Engineer: The target is a DUF3224 domain-containing protein from Actinomycetes: MTTHALSALVISNWQESAVESPKGGAALAQATADAVFTGALDGGGRSTLLLVYPPEGVASFAGTQTFAGTLNGRSGTFVLQLTGTFENNTASVTWSVMPDSATGDLRGLRGRGGYKSSADAPAAEAILDYELS

The starting design is a 64-residue minibinder: NRIDLDDYSPEFIERQKRQARELAEKLGLEYDEEVAEEFFQRYGFFALVFEPDLYRALYEKLKQ

Here is the predicted structure of the unmutated complex.
């Protein structure tokens, strides 16, 4: 049975640095940030991302988001794998639970979802549609 | 460490400056290119989305 989890997500402490990349190609960077979840997910974690800035087109990124806290009252940790784009002052993210990453009362967690974040809102609506096996 | 804007294409940097202008307008600030460039060098580009309060704070520090 799939459960629809809604949470507020605030990203902070964004730290970005350039990574060596071929001249004339897409510029590469890496970033880390803190995440705080409130709602169905109640807890926090770290974002670790690789960013791609093409000479033309939309910036994109991929990486992981860790989580420690509770999901609808069940305690544990897990890791989300994610991809996203940055366009029109909006970050758009799709994520899924990395296989076998969940611990504690969340062991067997599977799920997918994402969020959209812009400077217009203090928090993003984060979605996780999940199952516990 | 600070981001070197010369590591990015001019077209990319101009797109980021347009986004910084939009953020400044939403915050009620007059766009200043030097503030935008300093913001990018300190915090990166995605920080416009995730750290708008840092943009305002930097603006206030650099402008009177």
């Amino acid at each position: 049975m799939t459960t629809h989890a809604l949470s507020a997500l605030v990203i902070s402490n964004w730290q970005e640095s350039a990574v060596e990349s071929p001249k004339g190609g897409a510029a590469l960077a890496q970033a880390t940030a803190d995440a705080v979840f409130t709602g169905a997910l109640d807890g926090g974690g770290r974002s670790t991302l690789l960013l791609v800035y093409p000479p033309e087109g939309v910036a994109s990124f991929a990486g992981t988001q860790t989580f420690a806290g509770t999901l609808n009252g069940r305690s544990g940790t897990f890791v989300l794998q994610l991809t996203g784009t940055f366009e029109n002052n909006t970050a758009s993210v799709t994520w899924s639970v990395m296989p076998d990453s969940a611990t504690g009362d969340l062991r067997g967690l599977r799920g997918r979802g994402g969020y959209k974040s812009s400077a217009d809102a203090p928090a993003a609506e984060a979605i996780l549609d999940y199952e516990l096996s | 460490n600070r981001i070197d804007l010369d590591d990015y294409s001019p077209e990319f940097i101009e797109r980021q400056k347009r986004q910084a202008r939009e953020l400044a307008e939403k915050l009620g600030l007059e766009y200043d290119e030097e503030v935008a460039e300093e913001f990018f060098q300190r915090y990166g580009f995605f920080a416009l989305v995730f750290e708008p309060d840092l943009y305002r704070a930097l603006y206030e520090k650099l402008k009177q």

How does it sit?

Analyst: Mainly on helices 1 and 3. Binder Phe46, Val49 and Phe50 cover a hydrophobic patch that includes target Trp14 and Phe86, while binder Tyr8, Phe12 and Phe45 gather around target Tyr53. All structures and binding changes here are computed predictions, not laboratory measurements.

Engineer: What does Q41R do?

Analyst: It is predicted to be harmless, with no gain, so the starting design remains the parent. Neither glutamine nor arginine at this helix 2 position makes steady contact with the target.

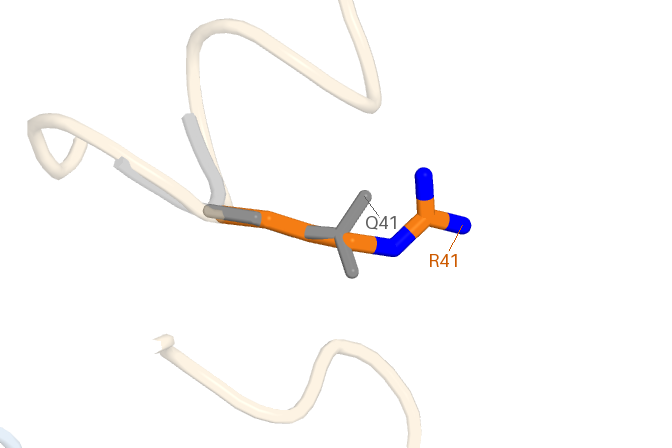
Q41R, old side chain gray and new orange, with no target residue near enough to be drawn in blue. In every panel, a dashed line is a polar contact in that particular model; the text counts only contacts that most of the models share.

Engineer: And A47L+E51P?

Analyst: Predicted affinity decreases. In the parent, Ala47 on helix 3 rests against target Trp14, and loop residue Glu51 hydrogen-bonds to the backbone of target Asn13 and Trp14. The mutant cannot be placed reliably. Leucine might crowd the tryptophan, or proline might distort the loop.

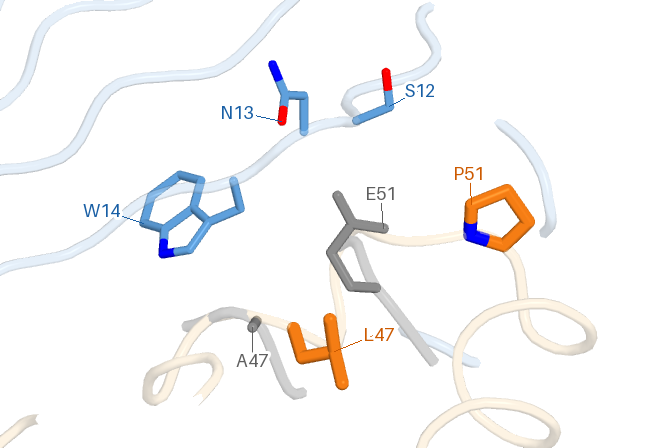
A47L+E51P laid onto the parent's pose, with target Ser12, Asn13 and Trp14.

Engineer: What about F12V+K26H?

Analyst: This mutant is predicted to bind better and becomes the parent. On helix 1, the smaller Val12 keeps the contact with target Tyr53, and His26 still meets target Asp120, without lysine's salt bridge. Binder Asp7 and Tyr8 gain contact with target Ala18, suggesting a closer fit, but neither mutation can be credited alone.

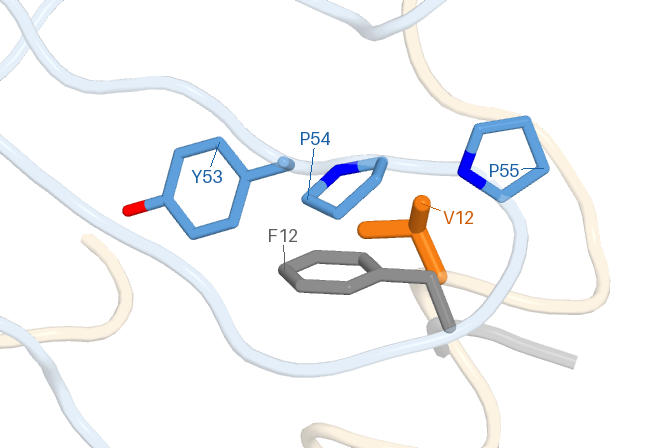
F12V beside target Tyr53, Pro54 and Pro55.

Engineer: How does I3L fare?

Analyst: Predicted affinity is about the same, and the parent stays. This loop residue trades target Glu16 for Ser17 and Ala18, while binder Asp7 loses its contact with that alanine. The changes may simply balance.

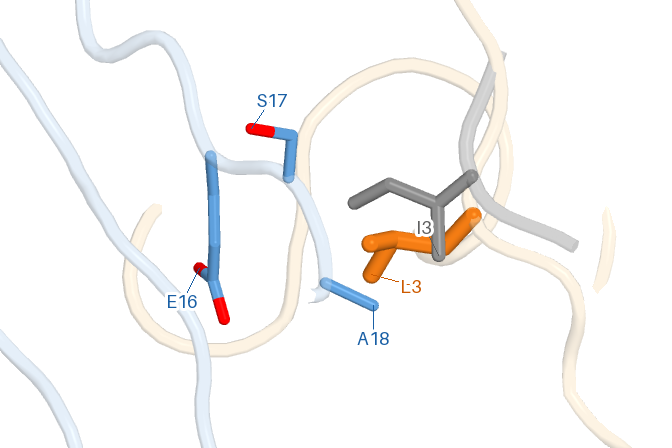
I3L with target Glu16, Ser17 and Ala18.

Engineer: And F46Y+E51V?

Analyst: The pair is predicted to be harmful, and its binding position is uncertain. The parent's Phe46, on helix 3, sits among target Trp14, Leu51, Tyr53, Ala59, Phe61 and Phe86, where an added hydroxyl could be hard to bury. Valine also cannot make the side-chain hydrogen bonds of binder Glu51. Either mutation could be responsible.

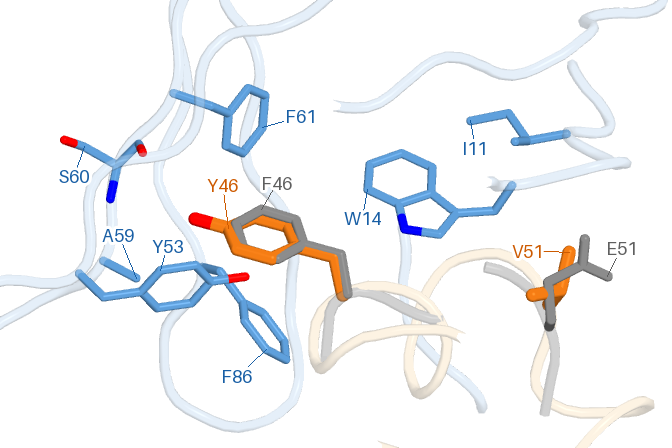
F46Y+E51V with target residues including Trp14, Tyr53, Phe61 and Phe86.

Engineer: What happens with Y8N?

Analyst: Predicted affinity falls sharply, and no dependable pose emerges. Binder Tyr8 reaches from its loop across target Ala18, Ala27 and Tyr53. A short, polar asparagine probably cannot replace that broad ring.

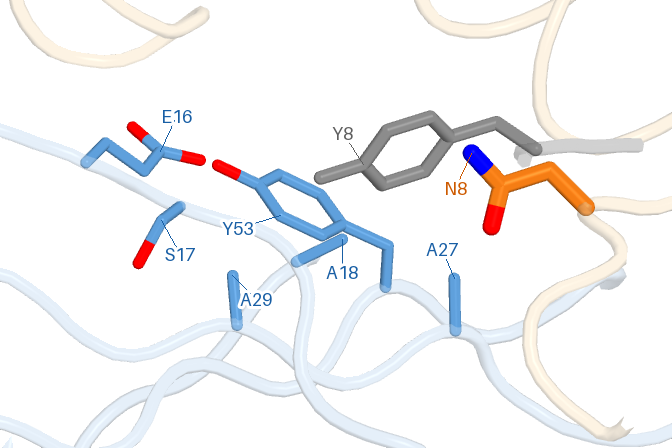
Y8N near target Ala18, Ala27, Ala29 and Tyr53.

Engineer: And R15I+L48N?

Analyst: It is predicted to bind worse, with no clear placement. The parent's Arg15, on helix 1, donates a hydrogen bond to the backbone of target Gly57, which an isoleucine side chain cannot do. Leu48 on helix 3 only grazes the target. That points toward the arginine, though the pair does not isolate it.

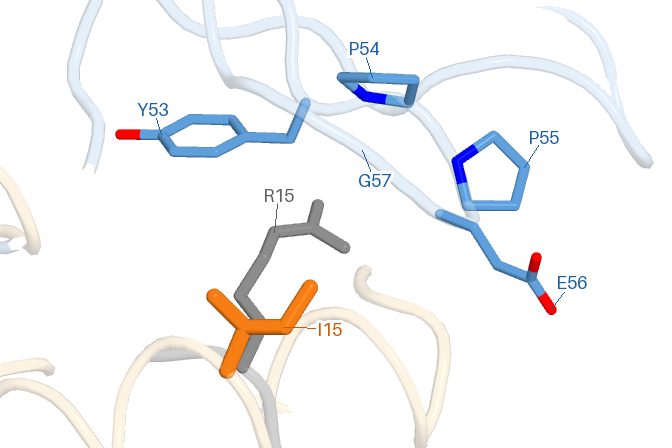
R15I alongside target Tyr53 through Gly57.

Engineer: What does F50Y do?

Analyst: It is predicted to be helpful and is carried forward. The ring on helix 3 still lies against target Ile11, Trp14, Ala91 and Tyr115, and now hydrogen-bonds to Tyr115. The gain plausibly comes from giving the hydroxyl a partner while keeping most of the packing.

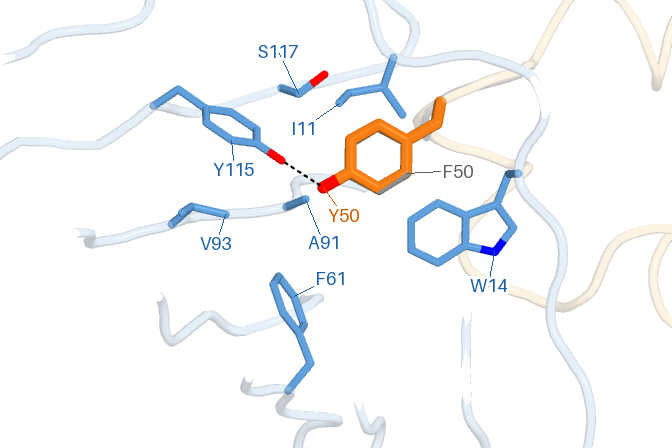
F50Y among target Ile11, Trp14, Ala91 and Tyr115.

Engineer: How about E11I+E51R?

Analyst: This mutant is predicted to bind far worse, and its pose is unresolved. Glu11 on helix 1 lies near target Glu56, so removing its charge might have eased repulsion. Any such benefit is outweighed, perhaps because arginine fits poorly where binder Glu51 bonds to the target backbone. The isoleucine could also contribute.

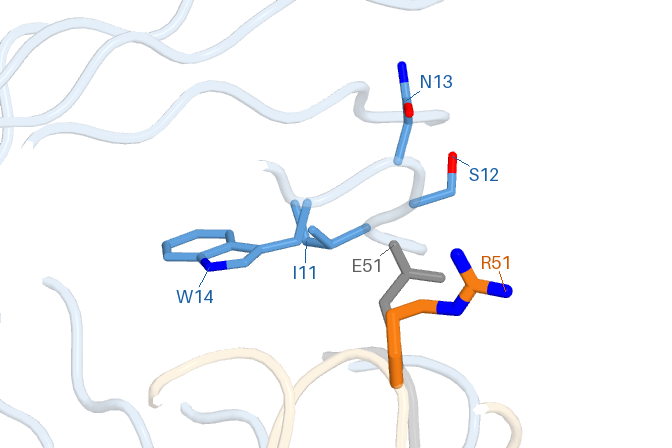
E51R beside target Ile11, Ser12, Asn13 and Trp14.

Engineer: And F46G?

Analyst: Predicted affinity increases greatly, making this the parent. Glycine gives up all of the ring's hydrophobic packing but keeps the backbone hydrogen bond to target Glu16. Elsewhere, binder Tyr8 regains contact with target Ala18, binder Glu11 meets target Pro55 and no longer sits close to the like charge of target Glu56, and binder Arg15 bonds to the backbone of target Pro54. Removing the ring may let the binder settle more comfortably. A side chain with many contacts is not necessarily a good fit.

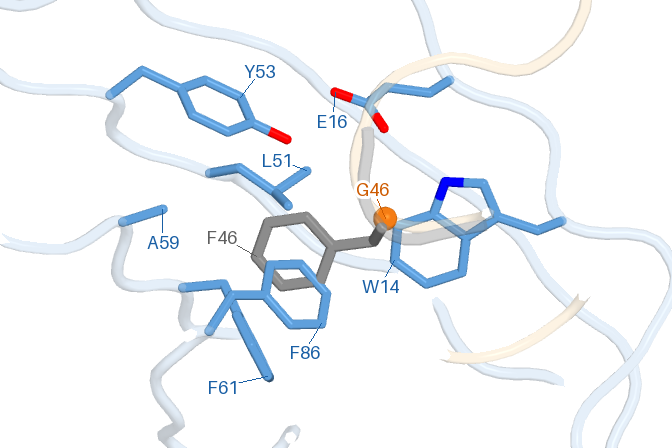
F46G with target Trp14, Glu16, Tyr53, Phe61 and Phe86.

Engineer: What about E22K+F45L?

Analyst: The pair is predicted to be helpful, and both are kept. Glu22 on helix 1 hardly reaches the target, whereas lysine hydrogen-bonds to target Asn88. Leu45 on helix 3 preserves the backbone bond to target Glu16 and the packing on target Tyr53. New hydrogen bonds also join binder Tyr8 to target Glu16, and the backbone of binder Gly46 to target Tyr53, although binder Arg15 loses bonds. How the two mutations share the gain is unknown.

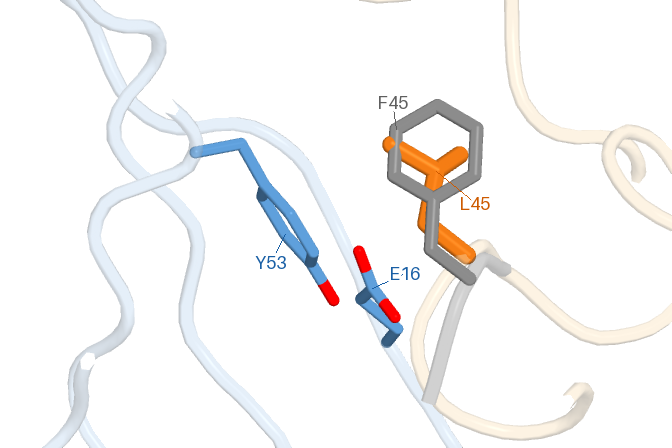
F45L with target Glu16 and Tyr53.

Engineer: And L48F?

Analyst: Predicted affinity decreases. Like leucine, the ring only skims the target, while binder Glu11 loses contact with target Pro55 and binder Gln19 loses its backbone bond to target Asn89. The added bulk may nudge helix 1 out of place.

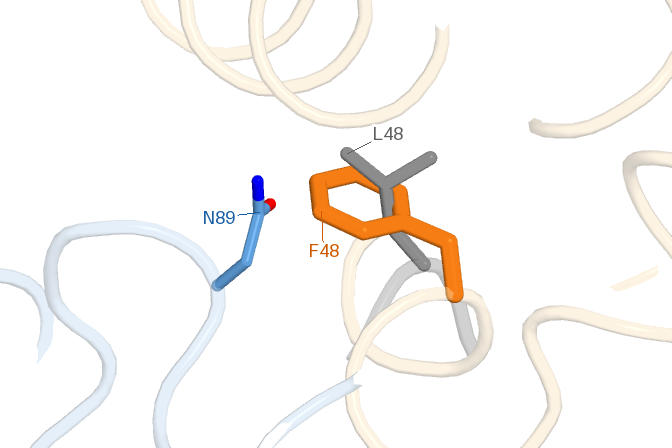
L48F near target Asn89.

Engineer: What does E51T do?

Analyst: It is predicted to be harmless, and the parent keeps Glu51. Threonine just brushes target Ile11, giving up the bonds to the backbone of target Asn13 and Trp14. Those bonds therefore look dispensable, or are offset by a new one from binder Arg18 to the backbone of target Pro55. The earlier pairs involving this position may have suffered from the particular replacement or from the accompanying mutation.

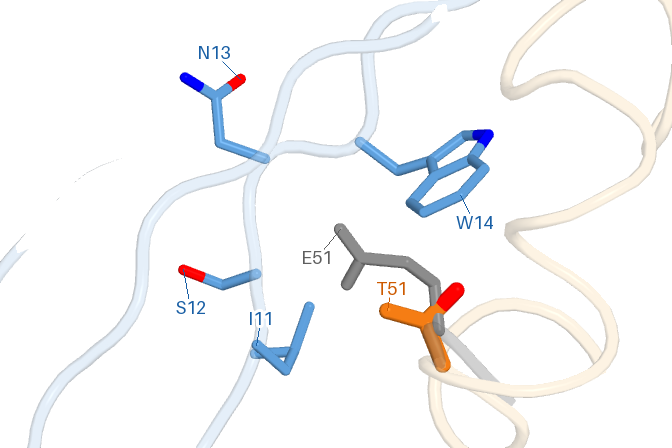
E51T with target Ile11, Ser12, Asn13 and Trp14.

Engineer: And G44S?

Analyst: That is predicted to be very harmful. Gly44, in the loop before helix 3, scarcely touches target Glu16. Serine adds hydrogen bonds to target Trp14 and Glu16, but binder Leu45 loses its backbone bond to that glutamate. Glycine may permit a backbone shape or close approach that matters more than the added bonds.

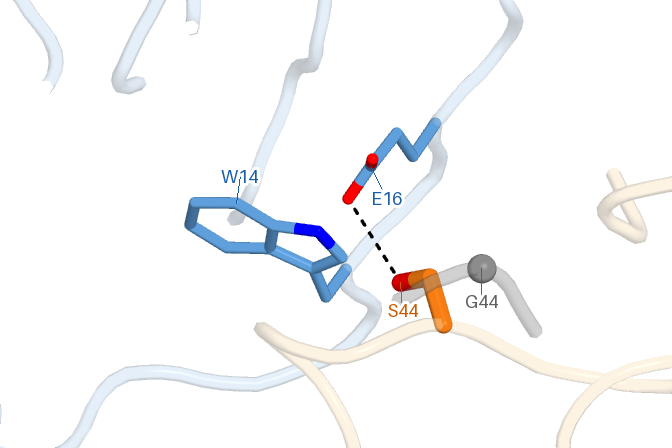
G44S beside target Trp14 and Glu16.

Engineer: How does Y8W+H26L fare?

Analyst: It is predicted to bind much worse. The parent's Tyr8 bonds to target Glu16 and contacts target Ala18, Ala27, Ala29 and Tyr53; tryptophan retains only Ala18. Binder Leu26 touches target Ala119 and Asp120 but lacks histidine's hydrogen bond to the aspartate. Given Y8N, losing the tyrosine is a likely cause, though both mutations may matter.

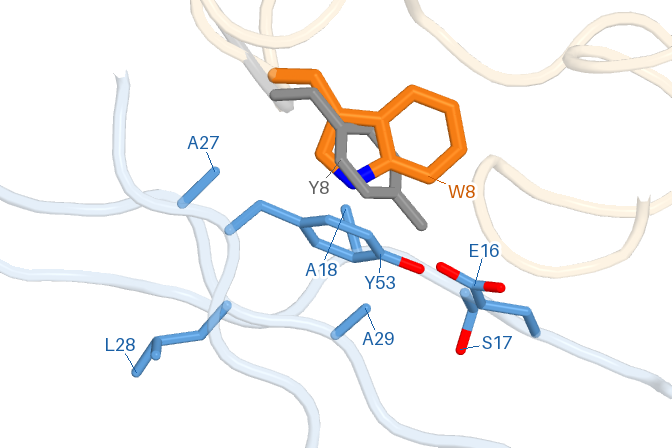
Y8W with target residues including Glu16, Ala18, Ala27 and Tyr53.

Engineer: What about L45V+V49A?

Analyst: Predicted affinity drops. Binder Val45 keeps leucine's contacts. Further along helix 3, Val49 touches target Phe86, Asn89, Thr90 and Ala91, whereas alanine reaches only Phe86. That lost packing is the likelier explanation, though it is not isolated.

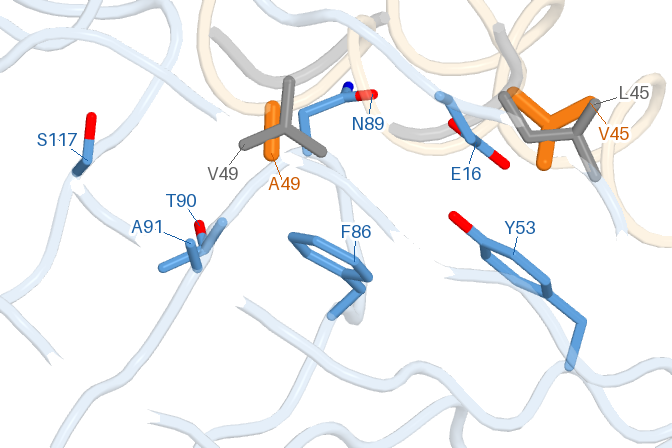
L45V+V49A with target Glu16, Tyr53, Phe86, Asn89, Thr90 and Ala91.

Engineer: And L48E?

Analyst: Predicted binding is essentially unchanged, so the parent stays. Glutamate turns a glancing contact with target Asn89 into a hydrogen bond, while binder Asp7 and Ala47 lose their packing. A bond at the rim may bring little because water competes for both partners.

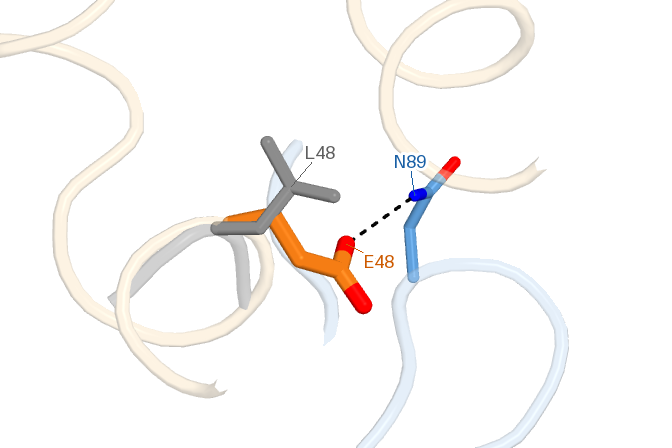
L48E next to target Asn89.

Engineer: Which design comes out best overall?

Analyst: The one carrying F12V+E22K+K26H+F45L+F46G+F50Y. It is predicted to bind far better than the start, with a confidently modelled interface: NRIDLDDYSPEVIERQKRQARKLAEHLGLEYDEEVAEEFFQRYGLGALVYEPDLYRALYEKLKQ

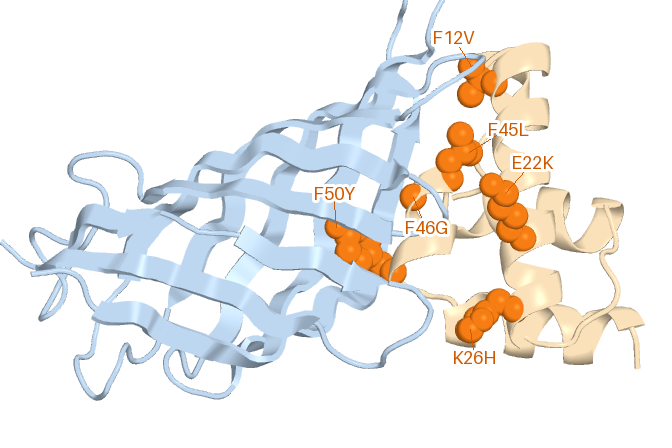
The final complex, target pale blue and binder pale orange, with side chains that differ from the start as orange spheres.

Engineer: So what does this target want from a binder?

Analyst: The predictions favor two tyrosines that both pack and hydrogen-bond. Binder Tyr8 covers the target's Ala18, Ala27, Ala29 and Tyr53 and bonds to its Glu16. Binder Tyr50 sits in the hydrophobic patch by target Trp14 and bonds to target Tyr115.

They also favor a backbone that can approach target Glu16 and Tyr53 closely, with glycine at binder positions 44 and 46. Moderate hydrophobic side chains, binder Val12, Leu45 and Val49, supply the surrounding packing. Binder Arg15, Lys22 and His26 provide polar links to target Gly57, Asn88 and Asp120. The evidence for these last six binder residues comes only from paired mutations.

Binder positions 3 and 41 tolerate the changes tried, as do 51 with threonine and 48 with glutamate. The predictions argue against replacing Tyr8, adding a side chain at 44, placing an aromatic ring at 46 or 48, and probably shrinking Val49.